Mutating an antibody Fv against ribonuclease VapC

The surface this antibody Fv covers on the bacterial ribonuclease VapC is made of helices and their adjoining loops. It mixes phenylalanines and alanines with polar and charged side chains.

Target sequence: MTPDVNVLVAAFRSDHPHHIVARPWLEQAVAAVSSGTTLTVMPMVVASFLRLVTSPRIFRSPTPIEQAVDFVDALLAVPGVQLMELGSEWPRLRRLCLDKQFAGNLLPDAWLAAAVVHSGEHLVSFDRDFRKSINRAHFTLLEASA

Starting design: VH: EVKLLESGPGLVQPSQTLSLTCTVSGFDFTFYDDSWVRQPPGKGLEWIAAISDDGSTTYNSALKSRLSINRDTSKSQVFLKMNSLQTEDTAIYFCTRSVLRTGLRYWGPGTMVTVSS VL: DIQMTQSPPSLSASLGDKVTITCQASQDISKYLAWYQQKPGKAPRQLIRYISMLNLGTPSRFSGSGSGRDFSFSISNVASEDIASYYCLQFYSGYTFGAGTKLEIK

Modelled complex:
């Protein structure tokens, strides 16, 4: 399975509104890797994570870049956590752009959706809009607090 | 920037209890643990105890019977108690933080504790 | 508890030398090994984590290698600012430092 950026940001920042849901999810996902499941991290999700947690426009006390990198390094160091190699998803992203008219601010999510579908991964996100581009069999919506 | 600062009594008598405080600032995220590490004069580093952000604790097994680590998250403070002090407990005591499992990444300057009658 | 055997306890080197320090763990610790530099009167500084990953600000003349139980740390082109004590740390289960290696320049 692979987490969307909003899951990683929420798990990492204790001041995020969805922290209480995202942190247990990430802890369980990491723990399950030692028992034979896989946790895949997408490169575009890493880039967005680093941008978001270091942004003073988003967080009153933004994370210094060194600490944000420390978190990513720690996650990728867990045996069985892998950073996905990308590039071969381009034909699917191209089709989404032409068929669904995804443009502008929709493109980062379209790329993630294309990568998830192309690789056969399972996306976990707080964003229900991924239901428009990813089959339910490959997508889990995390609910903001019960 | 992340800062850790230790405070303690300086001089303590044998058989008494050591109480140390570490104050952490500049840190607004999760997946960390805080440790105490000591260094006797002229000697190497010895890890003592840790407390994670979820409150779970671990101790150096050789010292465990004398140790207690606690925290106050509202004040961003970590506390160490060590009972039954002996002169061999004379050391610089460091507070240090690990972010997730990156090893002991962030360090305070240390505080000297002398155990002497 | 996991034991860490670090050697040698001290090194004397000339400027520009290559030096190597070793650590052996009492069990497999996977990749959970870090290296620290401590200058006199200062707190330790983590130079390397996960065996070989240089931290920000660590000069590229520092390197780490190894796997499982056996690990090495090297300084190429030793400089005067490298005078320090060096420690390995396992963080696979709890934390254990090696005994340390004091580097002096002759």
């Amino acid at each position: 399975m692979t987490p969307d950026v909003n899951v990683l940001v929420a798990a990492f920042r204790s001041d995020h509104p969805h922290h209480i849901v995202a942190r247990p999810w990430l802890e369980q996902a990491v723990a399950a890797v030692s028992s034979g499941t896989t946790l895949t991290v997408m490169p575009m999700v890493v880039a967005s994570f680093l941008r978001l947690v270091t942004s003073p426009r988003i967080f009153r006390s933004p994370t210094p870049i060194e600490q944000a990198v420390d978190f990513v390094d720690a996650l990728l160091a867990v045996p069985g956590v892998q950073l996905m190699e990308l590039g071969s998803e381009w034909p699917r992203l191209r089709r989404l752009c032409l068929d669904k008219q995804f443009a502008g601010n929709l493109l980062p999510d379209a790329w993630l959706a294309a990568a998830v579908v192309h690789s056969g991964e399972h996306l976990v996100s707080f964003d229900r809009d991924f239901r428009k581009s990813i089959n339910r069999a490959h997508f889990t919506l995390l609910e903001a607090s019960a | 920037e992340v800062k850790l600062l230790e405070s303690g009594p300086g001089l303590v008598q044998p058989s008494q209890t050591l109480s140390l405080t570490c104050t952490v600032s500049g840190f607004d995220f999760t997946f960390y643990d805080d440790s105490w590490v000591r260094q006797p004069p002229g000697k190497g580093l010895e890890w003592i105890a840790a407390i994670s952000d979820d409150g779970s604790t671990t101790y150096n097994s050789a010292l465990k019977s004398r140790l207690s680590i606690n925290r106050d998250t509202s004040k961003s403070q970590v506390f160490l108690k060590m009972n039954s002090l002996q002169t061999e407990d004379t050391a610089i005591y460091f507070c240090t933080r690990s972010v997730l499992r990156t090893g002991l990444r962030y360090w305070g300057p240390g505080t000297m504790v002398t155990v002497s009658s | 508890d996991i034991q860490m055997t670090q050697s040698p306890p001290s090194l004397s080197a000339s400027l520009g030398d290559k030096v190597t320090i070793t650590c052996q763990a009492s069990q497999d610790i996977s990749k959970y090994l870090a290296w620290y530099q401590q200058k006199p009167g200062k707190a330790p500084r983590q130079l390397i984590r996960y065996i070989s990953m240089l931290n920000l600000g660590t000069p590229s003349r520092f390197s780490g290698s190894g796997s499982g139980r056996d690990f090495s740390f090297s300084i190429s082109n030793v400089a005067s600012e490298d005078i320090a004590s060096y420690y390995c740390l396992q963080f696979y289960s709890g934390y254990t430092f090696g005994a340390g290696t004091k580097l002096e320049i002759k």

All structures and binding outcomes here are computed, and none has been checked by experiment. Numbering is sequential along each chain, not by an antibody scheme. Binder residues are labelled heavy-chain or light-chain, and all others are the target's. Each mutant is made from, and compared with, the baseline, the best design so far.

Mutant 1. Does heavy-chain F29S give better affinity than the starting design has? Prediction: Yes, far better affinity. The starting design has no reliable modelled placement on the target, whereas the mutant docks with its CDR-H1 serine against target F12. The smaller side chain may let the loop settle where phenylalanine could not. This mutant becomes the baseline.

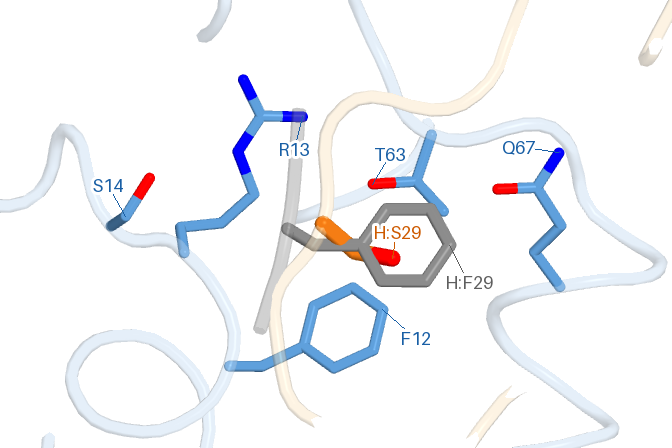
Heavy-chain F29S with target F12, R13 and Q67; close-ups show the old side chain gray, the new one orange and target residues blue. Here and below, any dashes link polar atoms that lie close in one sampled model; some don't hold up in repeat predictions, and the text doesn't count them.

Mutant 2. Do heavy-chain D54R and L100I damage binding? Prediction: They don't; binding improves. The CDR-H2 aspartate has no lasting contact, but arginine forms a salt bridge with target E27 and lies against R23 despite their like charges. In CDR-H3, isoleucine only grazes A74, as leucine does. The salt bridge is the likelier cause, though neither mutation is tested alone. Both are carried forward.

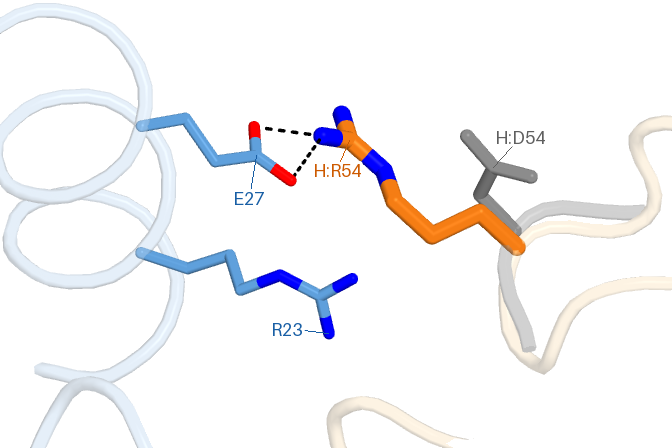
Heavy-chain D54R with target R23 and E27.

Mutant 3. Could heavy-chain D53W and V99K cost the binder some of its grip? Prediction: Yes, the grip loosens greatly. In the baseline, the aspartate forms a salt bridge with target R23 and the valine rests on D70 and F71. The mutant cannot be placed with confidence. Losing the charge pair, adding bulk or putting lysine beside a phenylalanine could each be responsible. The baseline stands.

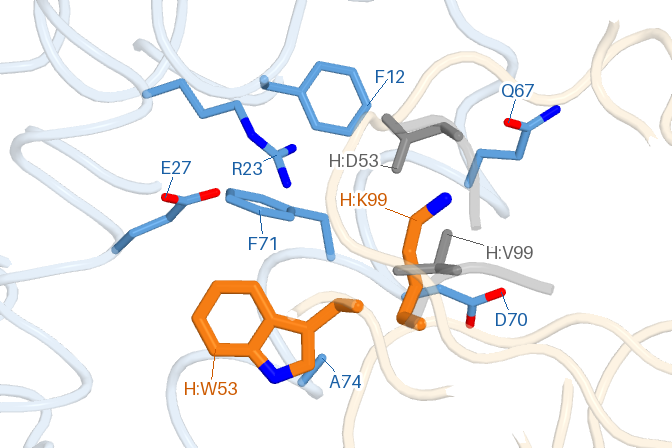
Heavy-chain D53W and V99K with target R23, D70 and F71.

Mutant 4. Does heavy-chain D28N give better affinity than the baseline has? Prediction: No, about equal affinity. This CDR-H1 residue keeps its backbone hydrogen bonds to target R13, T63 and Q67. Asparagine trades a hydrogen bond to S61 for packing there and a bond to the P62 backbone, so the negative charge seems dispensable. The mutation is not kept.

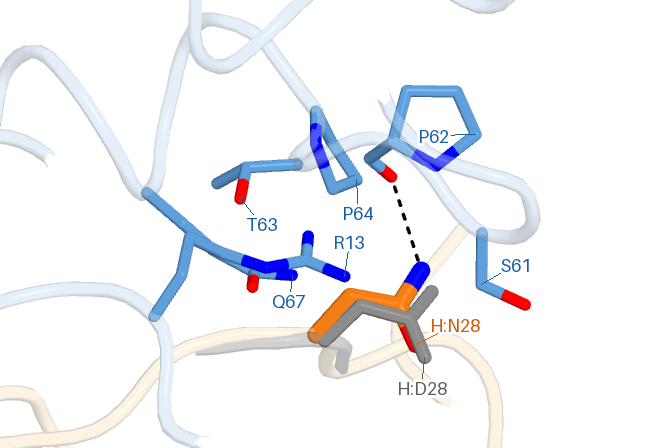
Heavy-chain D28N with target R13, S61, P62, T63 and Q67.

Mutant 5. Does heavy-chain D28S damage binding? Prediction: It doesn't; binding is stable. Serine also bonds to the target's P62 backbone instead of S61, and preserves the bonds from its own backbone. Small polar residues may be interchangeable here because the main chain does most of the bonding. The baseline is unchanged.

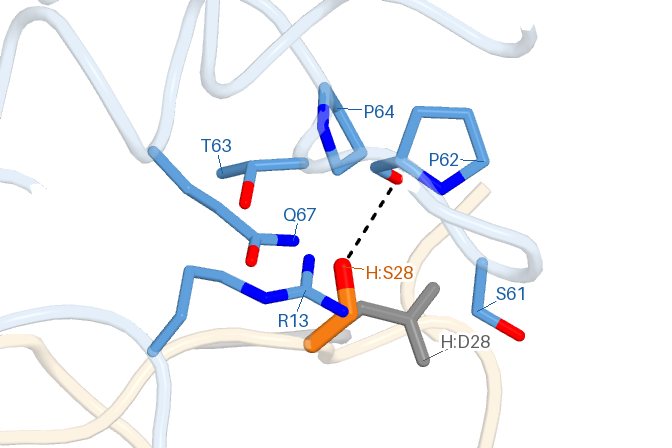
Heavy-chain D28S with target R13, S61, P62, T63 and Q67.

Mutant 6. Could heavy-chain V99L weaken the grip? Prediction: No, the grip stays as before. Leucine sits against target D70 and F71 just as valine does, although heavy-chain T102 loses its contact with D70. The site appears to accept a slightly larger aliphatic side chain without rewarding it. Valine stays.

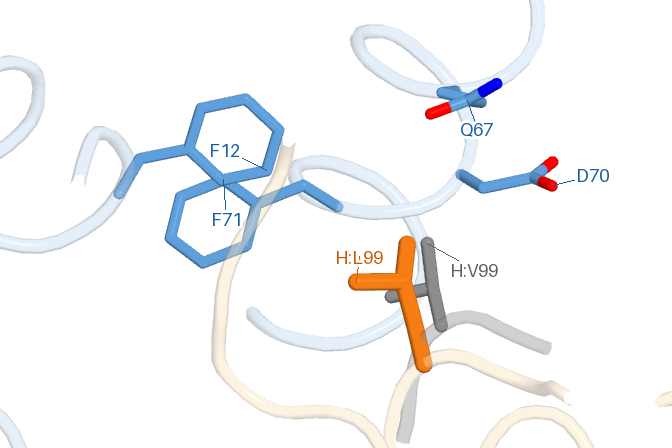
Heavy-chain V99L with target D70 and F71.

Mutant 7. Do heavy-chain S29A and light-chain Y32H improve affinity? Prediction: No, affinity is poorer. Alanine still touches target F12 but lacks the hydroxyl for the hydrogen bond that serine makes to Q67 in this baseline. The tyrosine brushes A77, V78 and P79, while histidine reaches only A77. Either loss may matter, and both mutations are dropped.

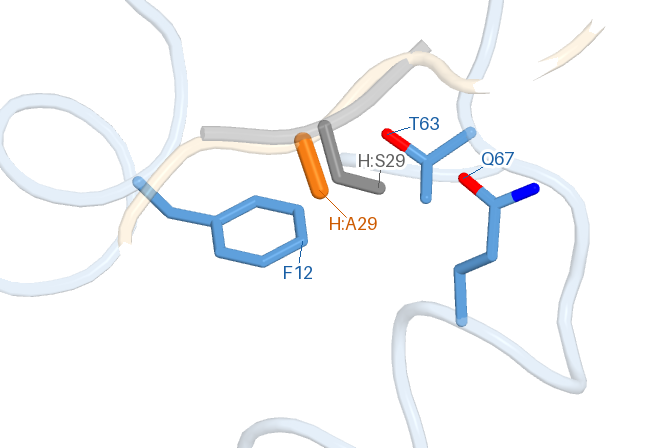
Heavy-chain S29A with target F12, T63 and Q67.

Mutant 8. Do heavy-chain F27N and light-chain K31Y damage binding? Prediction: They do; binding suffers badly. Asparagine replaces the ring's packing against target Q67 with a hydrogen bond, and tyrosine meets P79 where lysine meets A77. Heavy-chain I100 gains contact with F71 and A74, but heavy-chain V99 and T102 both leave D70. This suggests an unfavorable shift across the interface, which cannot be assigned to one mutation. Neither is kept.

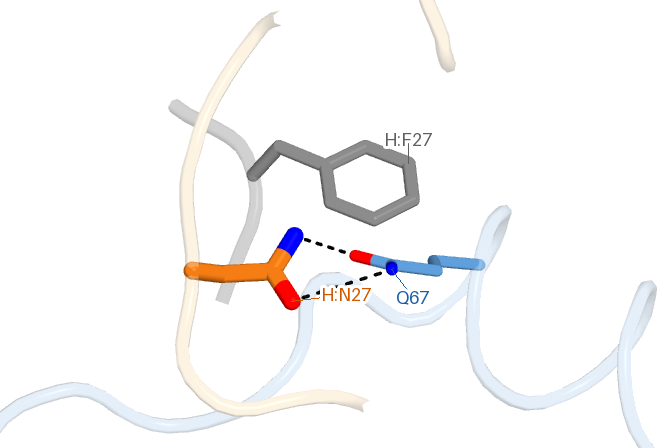
Heavy-chain F27N with target Q67.

Mutant 9. Could heavy-chain I100F and Y106R cost some grip? Prediction: No, the grip is much the same. Phenylalanine presses against target F12, D70 and F71, where isoleucine only skims A74. The arginine, like the tyrosine, stays peripheral. Meanwhile heavy-chain S29 loses its packing with F12, and heavy-chain T30 its backbone bond there, so gains and losses may cancel. The baseline stands.

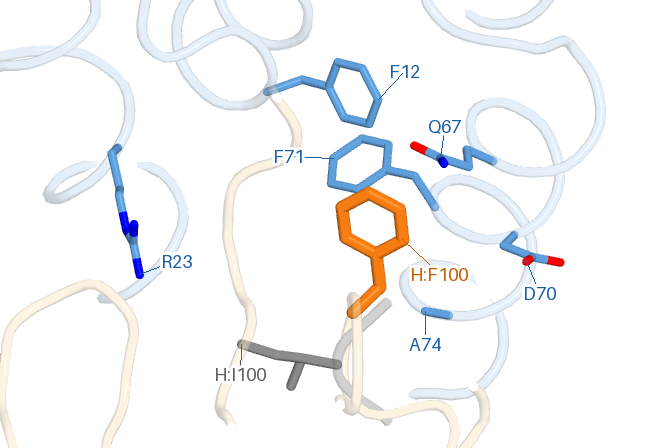
Heavy-chain I100F with target F12, D70, F71 and A74.

Mutant 10. Does light-chain K31F give better affinity than the baseline has? Prediction: No, far poorer affinity. The CDR-L1 lysine lies against target A77, and with phenylalanine no dependable docking is found. This single mutation shows that the position matters. A flexible, charged side chain may suit this end of the helix better than a rigid ring. Lysine stays.

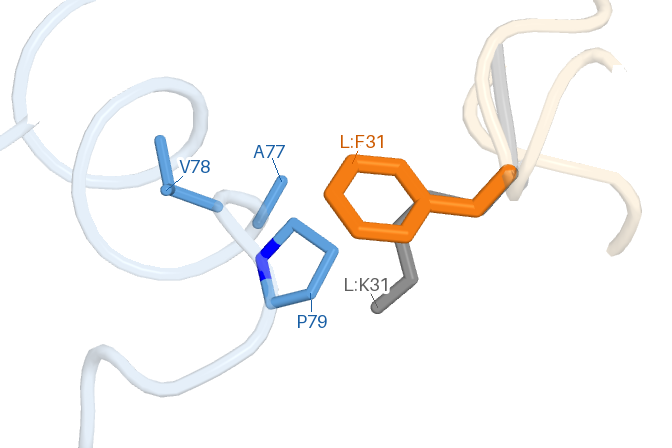
Light-chain K31F, laid onto the baseline's pose, with target A77, V78 and P79.

Mutant 11. Do light-chain K31Y and Y50Q harm binding? Prediction: They do; binding suffers severely. The baseline's lysine contacts target A77 and its CDR-L2 tyrosine covers D73 and A77, but the mutant has no trustworthy pose. A ring replacing this lysine again accompanies a large drop, although losing the tyrosine's broad face may contribute. Both mutations are discarded.

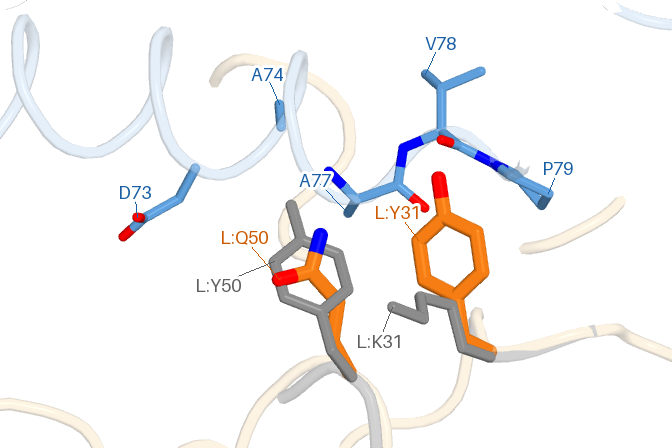
Light-chain K31Y and Y50Q, laid onto the baseline's pose, with target D73, A77 and P79.

Mutant 12. Could heavy-chain F27I and light-chain L56T loosen the grip? Prediction: No, the grip holds about steady. Isoleucine takes over the phenylalanine's packing against target Q67, and threonine gives up only a glancing contact with E66. A nonpolar side chain without a ring seems sufficient at heavy-chain position 27 in this baseline. Neither mutation is adopted.

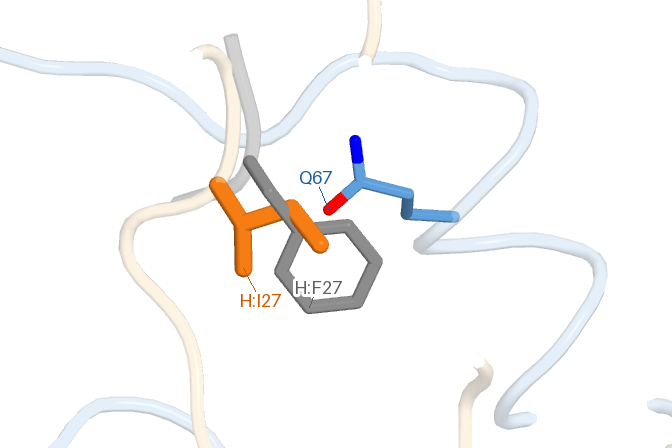
Heavy-chain F27I with target Q67.

Mutant 13. Do heavy-chain D28T and light-chain Y50W give better affinity? Prediction: No, poorer affinity. Threonine hydrogen-bonds to target R13 and T63, but the aspartate's backbone bonds to these and Q67 are gone. Tryptophan adds A74 to the tyrosine's contacts, while heavy-chain V99 and T102 come away from D70. The new contacts apparently fail to offset the disturbance to both heavy-chain loops. The baseline remains.

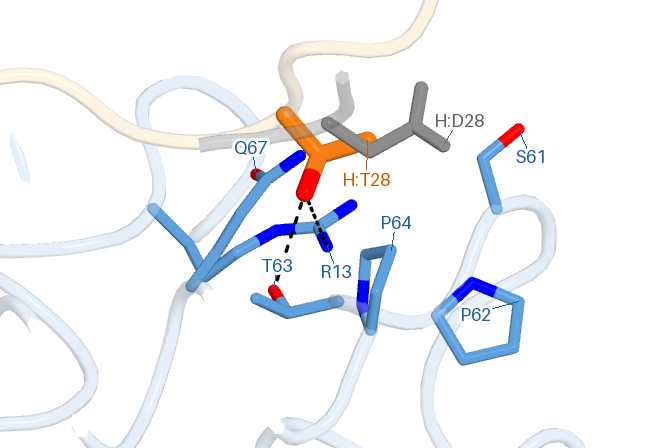
Heavy-chain D28T with target R13, S61, T63 and Q67.

Mutant 14. Do heavy-chain D28F and R105K damage binding? Prediction: They don't; binding improves greatly. Phenylalanine gives up the aspartate's hydrogen bonds and leans on target Q67. The arginine forms a salt bridge with D70 alone, whereas lysine lies against both E66 and D70 and pairs with each charge. Ring packing and the extra salt bridge may both help. This mutant becomes the baseline.

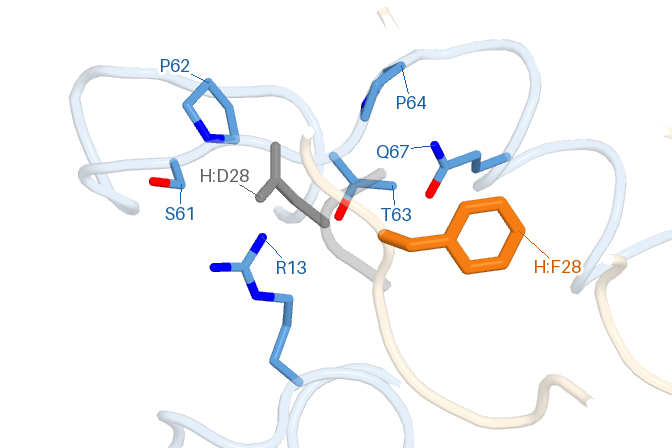
Heavy-chain D28F with target R13, S61, T63 and Q67.

Mutant 15. Could heavy-chain F28Y and R54N cost some grip? Prediction: Yes, the grip loosens. Rather than resting on target Q67, tyrosine lies across R13, S61, T63 and P64 and bonds to Q67 through its backbone. Asparagine hardly reaches R23 or E27, so the arginine's salt bridge disappears, and heavy-chain F31 also leaves E27. Those losses plausibly contribute, though the tyrosine's effect is not separated. Neither mutation is kept.

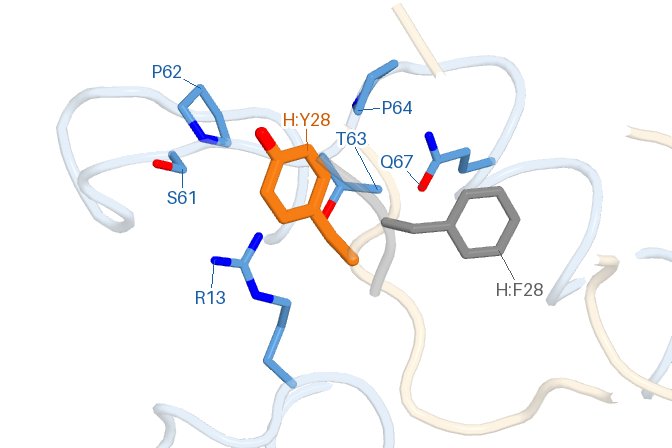
Heavy-chain F28Y with target R13, S61, T63, P64 and Q67.

Mutant 16. Does heavy-chain F28N give better affinity than the baseline has? Prediction: No, poorer affinity. Asparagine restores backbone hydrogen bonds to target R13, T63 and Q67 and bonds to the P62 backbone, but the ring's packing against Q67 is lost. Phenylalanine therefore seems worth more here than these polar contacts, perhaps because polar groups must shed water to bind. It stays.

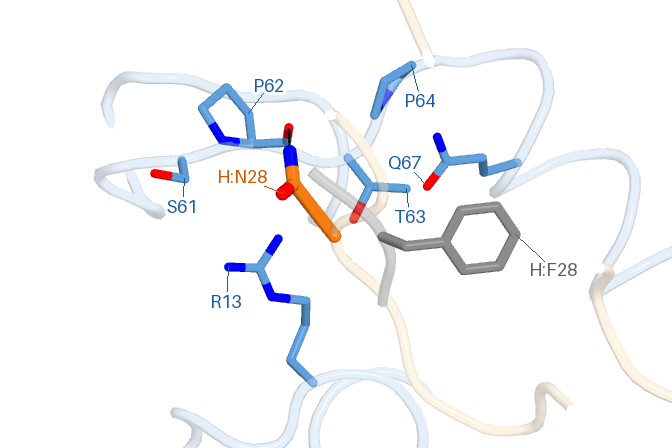
Heavy-chain F28N with target R13, P62, T63 and Q67.

Mutant 17. Do heavy-chain R101Y and light-chain M53H damage binding? Prediction: They do; binding suffers greatly. Tyrosine, like arginine, only grazes target A74, and histidine meets D73 more fully than methionine does. These local contacts do not explain the drop. It may arise elsewhere, since heavy-chain V99 and T102 leave D70 and heavy-chain K105 loses its packing against E66. Both mutations are dropped.

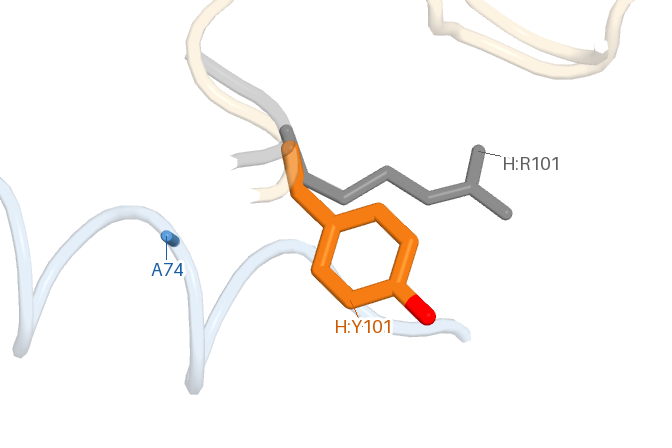
Heavy-chain R101Y with target A74.

The best design overall is mutant 14, which carries heavy-chain D28F, F29S, D54R, L100I and R105K with an unchanged light chain. Its interface is modelled with confidence, and its predicted binding is far better than the starting design's.

Final design: VH: EVKLLESGPGLVQPSQTLSLTCTVSGFFSTFYDDSWVRQPPGKGLEWIAAISDRGSTTYNSALKSRLSINRDTSKSQVFLKMNSLQTEDTAIYFCTRSVIRTGLKYWGPGTMVTVSS VL: DIQMTQSPPSLSASLGDKVTITCQASQDISKYLAWYQQKPGKAPRQLIRYISMLNLGTPSRFSGSGSGRDFSFSISNVASEDIASYYCLQFYSGYTFGAGTKLEIK

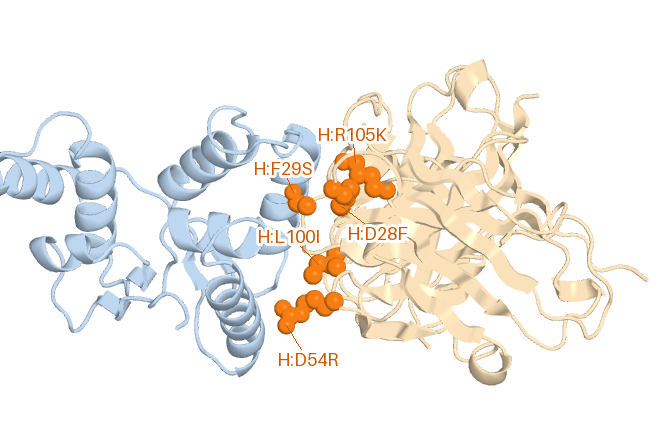
The final complex, with the target pale blue, the binder pale orange and side chains that differ from the start as orange spheres.

Against this target, the predictions favor a CDR-H1 with aromatic rings around small polar residues. In the final model, heavy-chain F27 covers target R13, S61, T63 and P64, heavy-chain F28 rests on Q67, and heavy-chain F31 spans a patch including F12 and F71. Heavy-chain S29 and T30 fit against F12, and serine is strongly preferred to phenylalanine at the first of these.

They also favor complementary charges nearby: heavy-chain D53 for target R23, heavy-chain R54 for E27, heavy-chain K105 for E66 and D70, and light-chain R49 for D70. An aliphatic residue suits heavy-chain position 99, while light-chain K31, Y32 and Y50 cover the area around target A77.

The predictions argue against an aromatic ring at light-chain position 31 and against trading heavy-chain F28 for asparagine. Less directly, since the evidence comes from paired mutations, they disfavor removing the salt bridges to target R23 and E27, or drawing heavy-chain V99 and T102 away from D70 together.